A helical surface that mixes greasy side chains with amides and charges poses a chemical problem: a binder must cover the nonpolar parts while leaving the polar groups with partners or water. Here that surface belongs to a bacterial DUF1844 domain-containing protein, and the binder is a nanobody. Every structure and outcome below comes from computer prediction, and none from experiment.

The target sequence: MEEKLEDKELFKIMFMQLIYTLQNAAVMQLGKVMNPMTNKIEKNLEQAKGTIEMLRMLKAKTAGNLEKQEQEMLDQVVLMLQLNYADEVARDKKNAELKPEVKKEEEKK

The starting nanobody: DVQLQESGGGSVQAGGSLTLSCTASGLDVSFLDIGWYRQAPGKERELIATITGRGRAGYKDSVQGRFIITRDNTGDNTKSTVTLQMNRLKPEDTAVYYCNTFDLRTGEQTWGQGTRVTVSS

Co-folded model of the target and the binder:
Amino acid sequence: MEEKLEDKELFKIMFMQLIYTLQNAAVMQLGKVMNPMTNKIEKNLEQAKGTIEMLRMLKAKTAGNLEKQEQEMLDQVVLMLQLNYADEVARDKKNAELKPEVKKEEEKK
Amino acid sequence: DVQLQESGGGSVQAGGSLTLSCTASGLDVSFLDIGWYRQAPGKERELIATITGRGRAGYKDSVQGRFIITRDNTGDNTKSTVTLQMNRLKPEDTAVYYCNTFDLRTGEQTWGQGTRVTVSS
Repeated sequence: MEEKLEDKELFKIMFMQLIYTLQNAAVMQLGKVMNPMTNKIEKNLEQAKGTIEMLRMLKAKTAGNLEKQEQEMLDQVVLMLQLNYADEVARDKKNAELKPEVKKEEEKK
Repeated sequence: DVQLQESGGGSVQAGGSLTLSCTASGLDVSFLDIGWYRQAPGKERELIATITGRGRAGYKDSVQGRFIITRDNTGDNTKSTVTLQMNRLKPEDTAVYYCNTFDLRTGEQTWGQGTRVTVSS
């Protein structure tokens, strides 16, 4: 007999590890931590956006099928990464202008 | 290891204001995103406001424009105090409010014990 309860716990752990892996990639791509293989900050906002969109896709495709802990983790990871992405976009826009001429509140959610 | 202290809360009439405070302590709190969830009786816990390490705030639509989250870190980054100013409170804002930290580097979360807020008609 297949171990249905053990598969459920195993798949929960694997799912959360997948989310954690994507989160770590996004955090590195946002420039928040060094790439451990190069010991350099390797910010790439296009890649970060792509990674966050994969997490949003997982949220959409798993809707209604996650345990509470999984759903809470995924919701929080998506939100936090989106907010931090918006921070980095705003920061890059400000730096490119060399002189801030707009209020911070122009940046939205 | 992150330690949290919550304060504030209590009872207020509709239209009133309250301020919640959450102090997070750790080795480097600048990597923490900090915010509040709330849970009304019989409902699921929901995220209502959060603030990034750089000070970008995000809000749930139901509190947008009424709640203001702000953040002050100590110079050595061992403490962060986050304040939720809740204005124009409505009876539907009645809930237990939980401070939450999210460490961007590790994915670790820490939850406060909860602060009761009651808004009477």

Numbering runs sequentially along each chain, with no antibody scheme. Each step mutates the baseline, the best nanobody so far, and is compared with it.

In the first step, R54 in the binder's CDR2 rests against target D87 and R91 and forms a salt bridge with E88, but lies near the positive charges of both K32 and R91. G107 in CDR3 only grazes target Y20 and Q23. Is R54Q/G107F a gain or a loss for binding?

Seemingly a gain, by prediction, and it becomes the baseline. Q54 keeps contact with target D87, and F107 lies against target Q23, N24 and V27, though some other CDR3 contacts lapse. Relief of charge repulsion and added packing are both plausible causes, and the pair does not separate them.

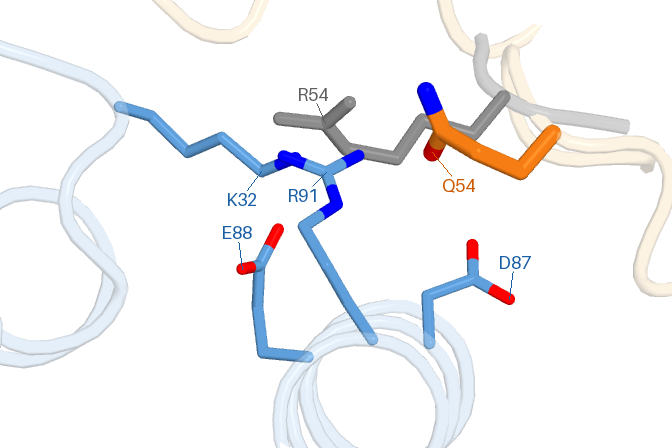
R54Q near target K32, D87, E88 and R91, with the old side chain gray, the new one orange and target residues blue. In every panel, a dashed line is a polar contact in that particular model; the discussion ignores those that don't recur across predictions.

Binder T52 in CDR2 touches target L83 and D87 and hydrogen-bonds to D87. If T52S were the only difference from the baseline, would binding remain the same?

No, it is predicted to decrease. Serine keeps the hydrogen bond but loses the packing on target L83 and D87, which suggests that threonine's methyl group matters.

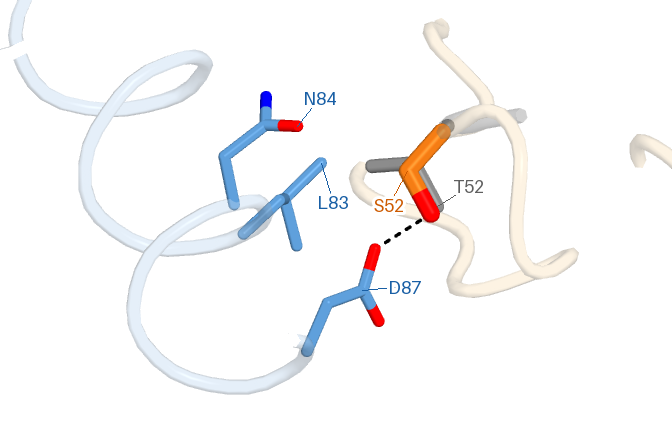
T52S beside target L83, N84 and D87.

In CDR3, binder R105 leans on target V33, while F107 covers target Q23, N24 and V27. Does R105K/F107G strengthen the binder's hold?

No, modelled binding gets weaker. K105 touches target K32 and V33, and G107 has no lasting contact. Losing the ring's packing is a likely cost, although the lysine may contribute.

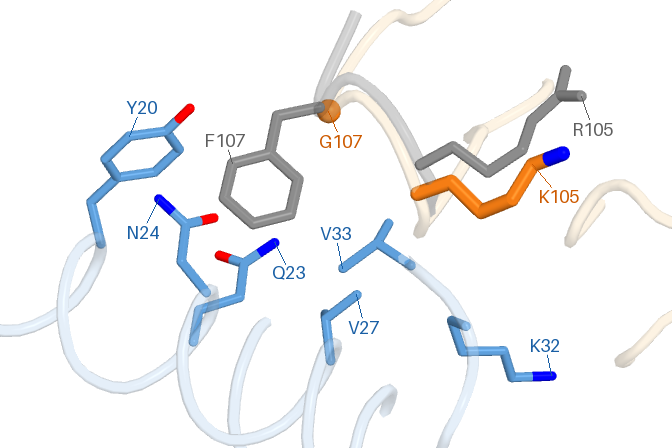
R105K/F107G with target Q23, N24, V27, K32 and V33.

Binder G58 in CDR2 just brushes target L79 and L83. If G58M went in, would the complex be more or less stable?

Much less stable, as computed. Methionine reaches both leucines, but binder L47, T50 and Q54 lose their contacts with target Q76, L79 and D87, respectively. A side chain here probably wedges the surfaces apart, however well its chemistry matches.

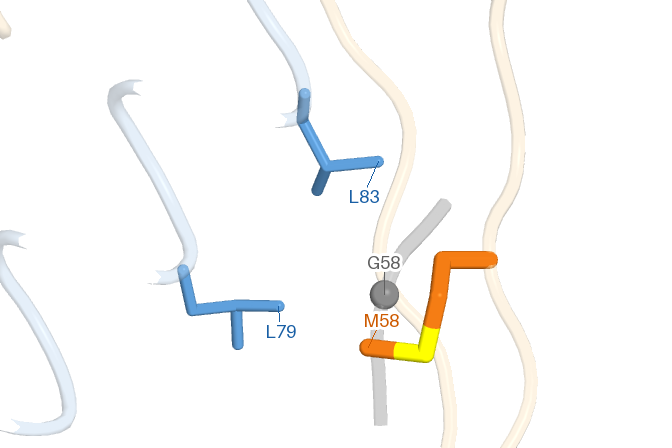
G58M next to target L79 and L83.

Binder Q54 sits against target D87. Which tag fits Q54Y: better, worse or tie?

Worse, in the prediction. Tyrosine touches target D87 and R91 and hydrogen-bonds to R91, while binder L47 loses target Q76. The local contacts look favorable and do not readily explain the decline.

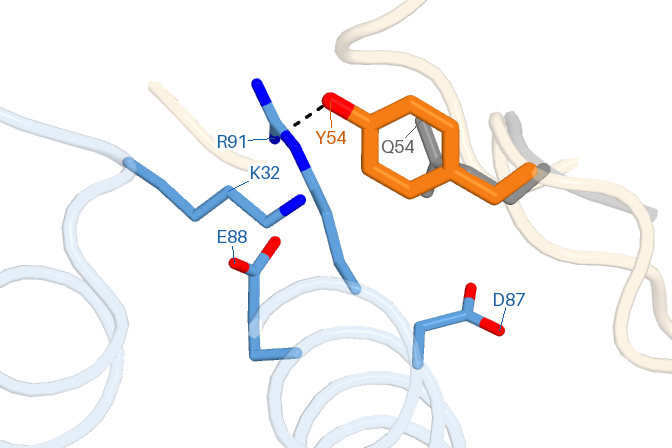
Q54Y among target K32, D87, E88 and R91.

Binder R56 in CDR2 stretches over target L83, A86 and D87, forming a salt bridge with D87, and G58 skims target L79 and L83. Would you call R56T/G58L a gain or a loss?

A predicted loss. T56 hydrogen-bonds to target D87 but gives up the salt bridge and the reach to L83 and A86. L58 meets both target leucines, yet binder L47 and T50 lose contacts, as with methionine. Either mutation could be responsible.

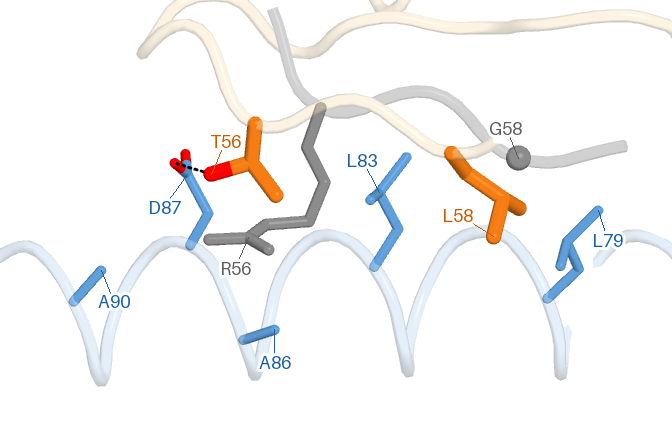
R56T/G58L along target L79, L83, A86 and D87.

Binder A57 in CDR2 scarcely reaches target L83, and F102 in CDR3 rests on target M80. With A57K/F102L, would binding stay the same?

No, it is expected to fall sharply. The prediction finds no reliable arrangement of the two proteins, so there are no new contacts to read. Aromatic rings pair well with methionine, and losing one may hurt, but so may the added lysine.

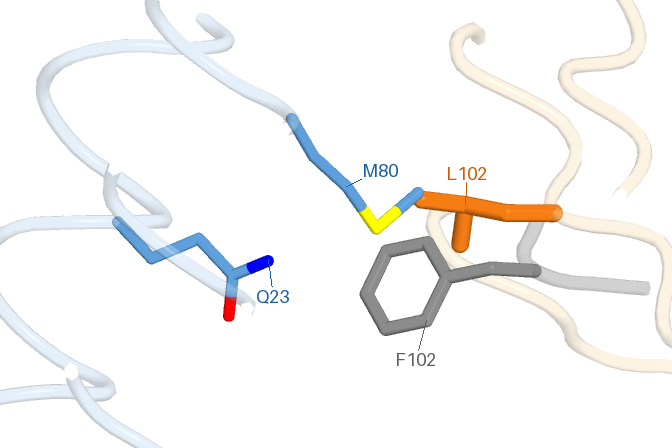
F102L near target Q23 and M80.

Binder T52 contacts target L83 and hydrogen-bonds to D87, while G58 lies at the edge of target L79 and L83. Does T52Q/G58Y tighten the grip?

No, predicted binding is far weaker, and the binder's placement becomes uncertain. Both mutations add bulk against the same helix. Crowding would fit the earlier results at position 58, though neither mutation is tested alone.

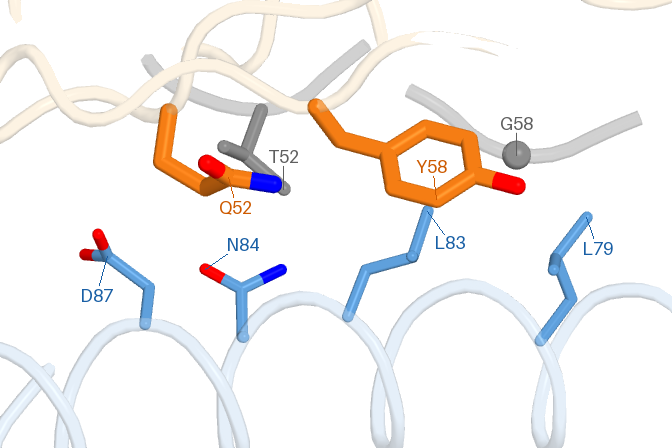
T52Q/G58Y facing target L79, L83, N84 and D87.

Binder R56 covers target L83 and A86 and pairs with D87, and R105 touches target V33. Would R56N/R105W make the complex more or less stable?

The modelled complex is far less stable, with no trustworthy geometry. Asparagine lacks the charge for a salt bridge and tryptophan brings a bulky ring, but this step cannot divide the blame.

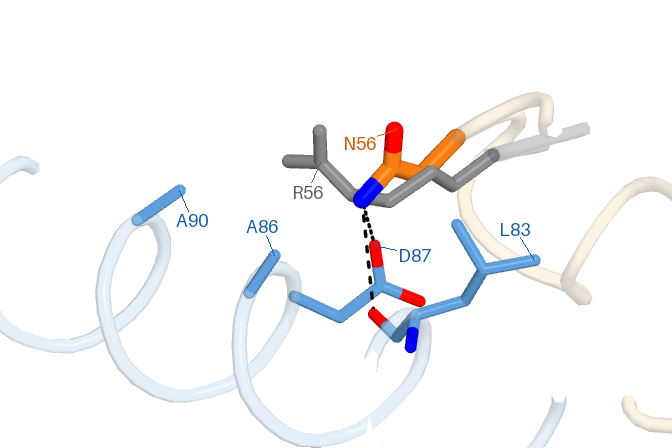
R56N by target L83, A86 and D87.

Binder T52 and R56 both contact target L83 and D87, the first with a hydrogen bond to D87 and the second with a salt bridge. Is T52K/R56A better, worse or a tie?

Far worse, by prediction. The binder settles in a different orientation, where K52 lies on target M34 and A56 barely reaches it. Apparently a positive charge moved to position 52 cannot replace the original pair.

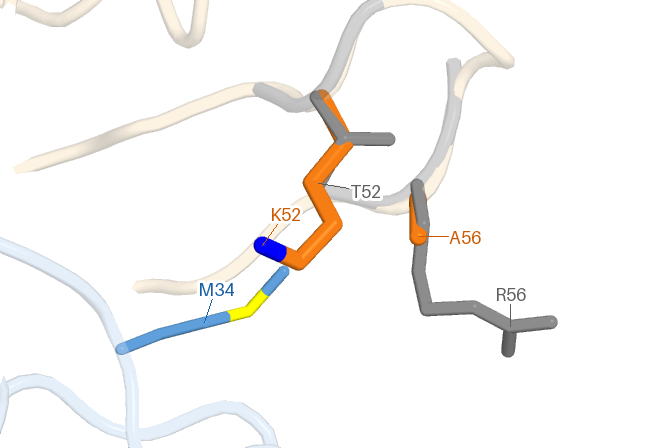
T52K/R56A near target M34, with the two binders superimposed.

Binder R56 again starts with its salt bridge to target D87 and its packing on L83 and A86. Is R56N by itself a gain or a loss?

A large predicted loss, with no dependable placement of the binder. This mutation is thus damaging without any help from R105W. Arginine probably suits the spot because its long stem covers nonpolar surface while its charged tip meets the aspartate.

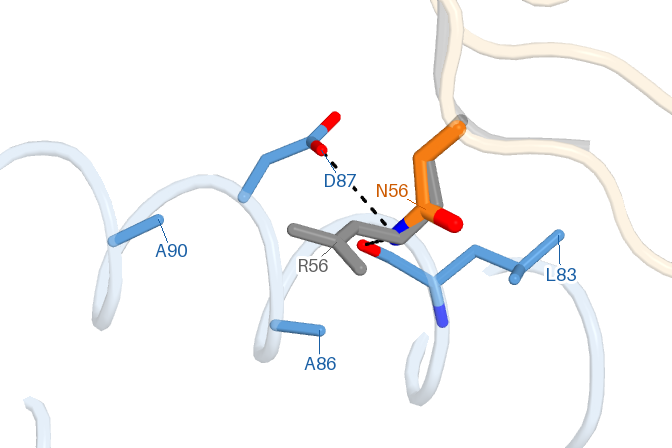
R56N with target L83, A86, D87 and A90.

In CDR1, binder F31 grazes target K32, and D33 hydrogen-bonds to target N84. Would F31L/D33G leave binding unchanged?

No, computed binding decreases. L31 still only grazes target K32, and G33 hardly touches target M80. Contacts shift elsewhere, including a new salt bridge from binder E44 to target K68, but the lost hydrogen bond to N84 is a plausible cost. The leucine's share is unknown.

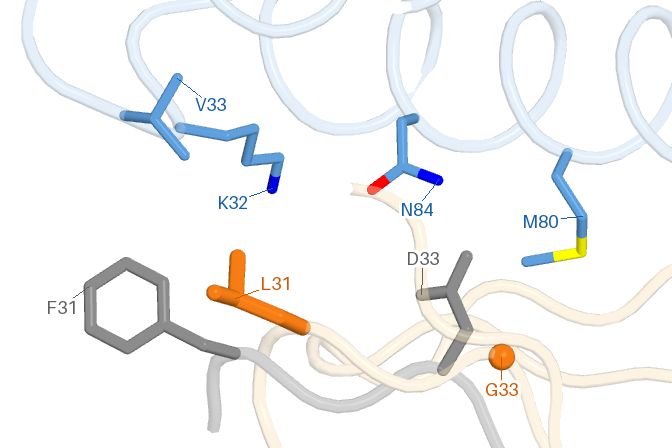
F31L/D33G around target K32, V33, M80 and N84.

Binder F107 lies across target Q23, N24 and V27. Does F107W strengthen the hold?

No, binding is predicted to weaken greatly, and no credible complex emerges. The larger double ring may not fit where phenylalanine does, though there are no contacts to confirm this.

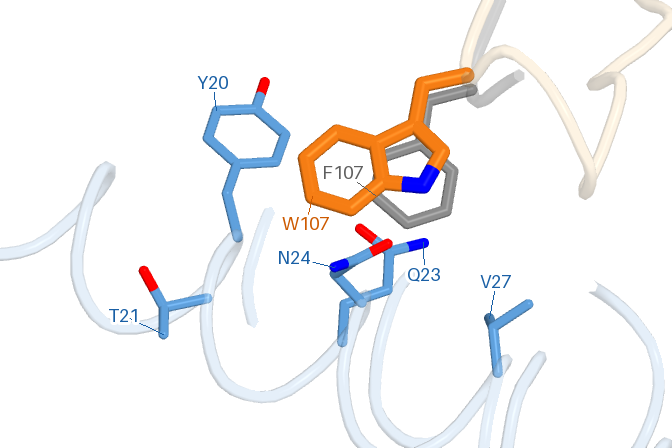
F107W against target Y20, Q23, N24 and V27.

Binder R56 spans target L83, A86 and D87, and L104 in CDR3 touches target K32. With R56K/L104E, is the complex more or less stable?

Less stable in the model, and differently arranged. K56 now touches target M34 and hydrogen-bonds to N39 and the backbone of P36, while E104 rests on target V33. Keeping a positive charge at 56 does not preserve the interface here, although the glutamate could be what moves it.

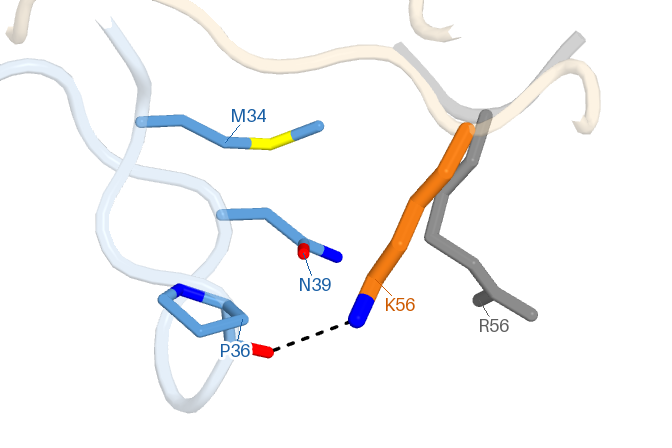
R56K near target M34, P36 and N39, with the two binders superimposed.

Binder T52 sits on target L83 and hydrogen-bonds to D87, and R105 contacts target V33. How would you tag T52K/R105I: better, worse or tie?

The predicted tag is worse. The binder shifts, putting K52 on target M34 and I105 on target Y20. Both variants carrying K52 relocate, which hints that lysine fits poorly in threonine's place, though each has a second mutation.

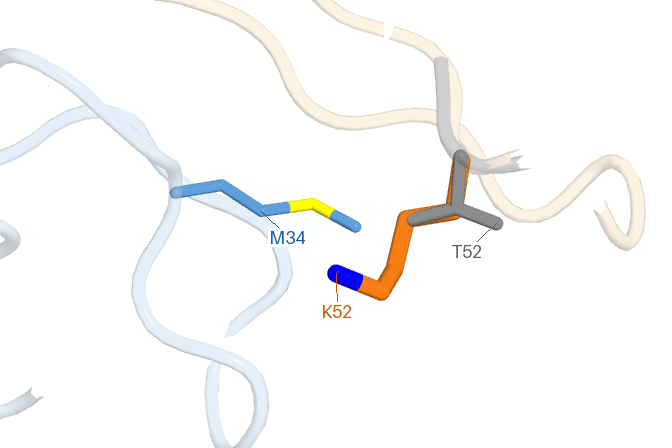
T52K by target M34, with the two binders superimposed.

Binder D33 hydrogen-bonds to target N84. Is D33Q a gain or a loss?

A predicted gain, and it joins the baseline. Glutamine keeps the hydrogen bond and also lies against target M80, where binder L104 takes over contact from F102. A longer, neutral side chain probably suits the nonpolar methionine better than a carboxylate, while still offering the polar tip that glycine lacked.

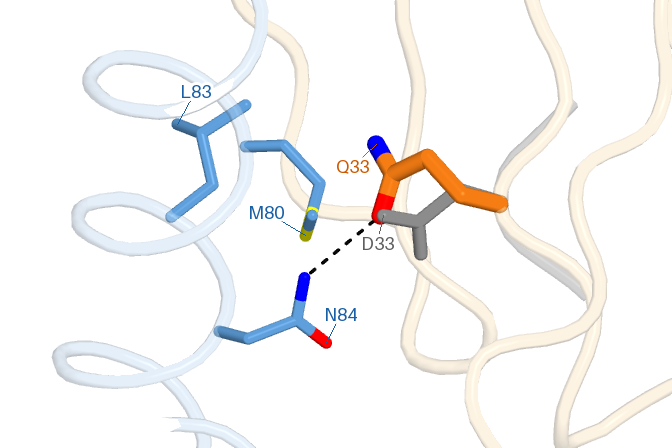
D33Q beside target M80, L83 and N84.

In this baseline, binder T52 still touches target L83 and hydrogen-bonds to D87. If T52L were the only difference, would binding remain the same?

No, it is expected to drop steeply, and the binder's position is left unresolved. Leucine is larger and has no hydroxyl, so it likely crowds the helix and deprives target D87 of a partner.

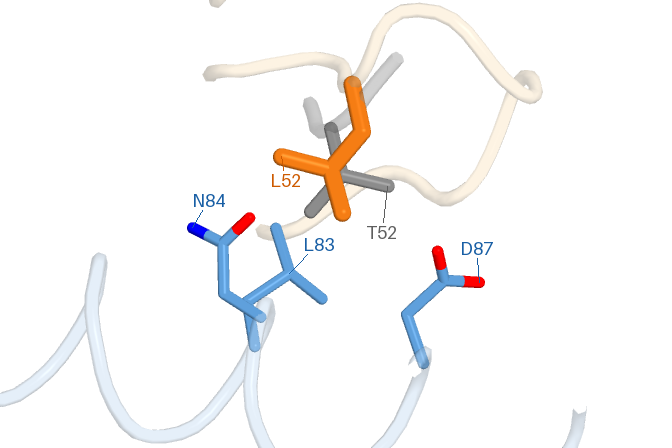
T52L with target L83, N84 and D87.

Binder T52 has those same contacts, and F107 now rests on target N24. Does T52V/F107V improve the hold?

No, modelled binding is much weaker, with no convincing arrangement. Valine copies threonine's shape without its hydroxyl, so the result fits a need for the hydrogen bond to target D87. The valine at 107 may also be at fault.

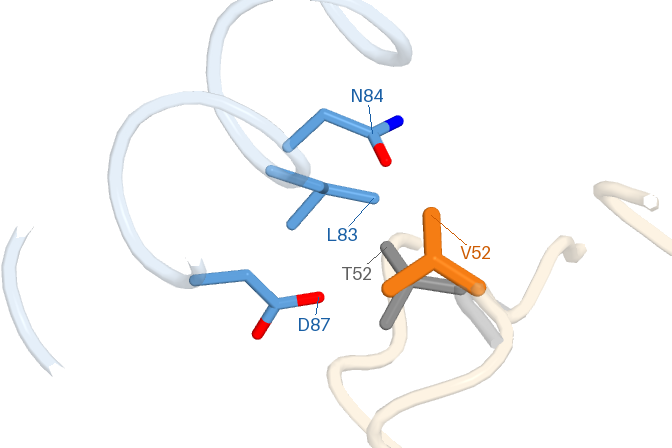
T52V near target L83, N84 and D87, with the two models superimposed.

Binder F31 only brushes target K32, and F107 contacts target N24. Would F31Y/F107Q make the complex more or less stable?

More stable, as computed, and it becomes the baseline. Y31 packs against target K32, Q107 meets target Y20, and binder F102 regains target M80. Tyrosine may suit the lysine's long side chain, and flexible glutamine a largely polar patch, but neither can be credited alone.

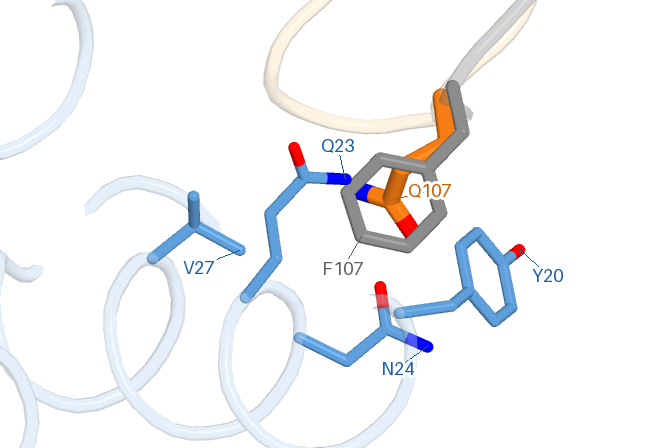
F107Q among target Y20, Q23, N24 and V27.

This design is the best overall, carrying F31Y/D33Q/R54Q/G107Q relative to the start. Its predicted binding is far better than the starting nanobody's, and its interface is modelled with confidence.

Its sequence: DVQLQESGGGSVQAGGSLTLSCTASGLDVSYLQIGWYRQAPGKERELIATITGQGRAGYKDSVQGRFIITRDNTGDNTKSTVTLQMNRLKPEDTAVYYCNTFDLRTQEQTWGQGTRVTVSS

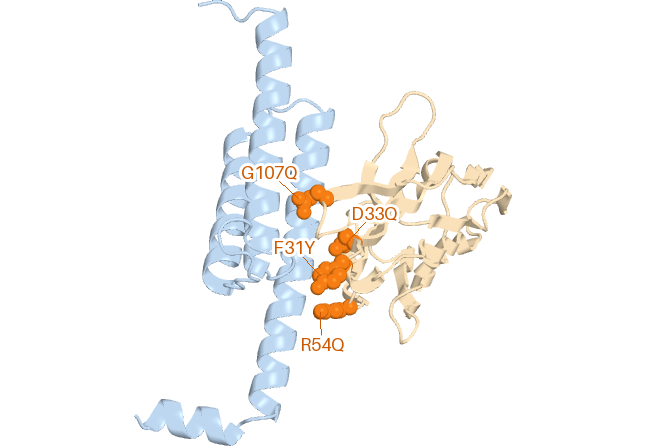
The whole final complex, with the target pale blue, the binder pale orange and side chains that differ from the start as orange spheres.

What does this target want from a binder? The predictions favor a close fit along the helix bearing target L79, M80, L83, N84 and D87. Binder position 52 does best with threonine, whose hydroxyl bonds to target D87 while its methyl adds packing, and position 56 with arginine, for reach and a salt bridge to the same aspartate. Glutamine at binder 33 serves both target M80 and N84, with binder F102 and L104 also covering the methionine.

At the edges, the predictions favor glutamine at binder 54 and 107 and tyrosine at 31, although each arrived with another mutation. Binder framework residues complete the modelled interface, with Y37 hydrogen-bonded to target Q76 and K60 paired with target E72, but no step tests them. The predictions argue against replacing T52 or R56, adding bulk at G58, or placing tyrosine at 54 or tryptophan at 107. They also suggest that an extra contact is worth little if it unsettles its neighbors.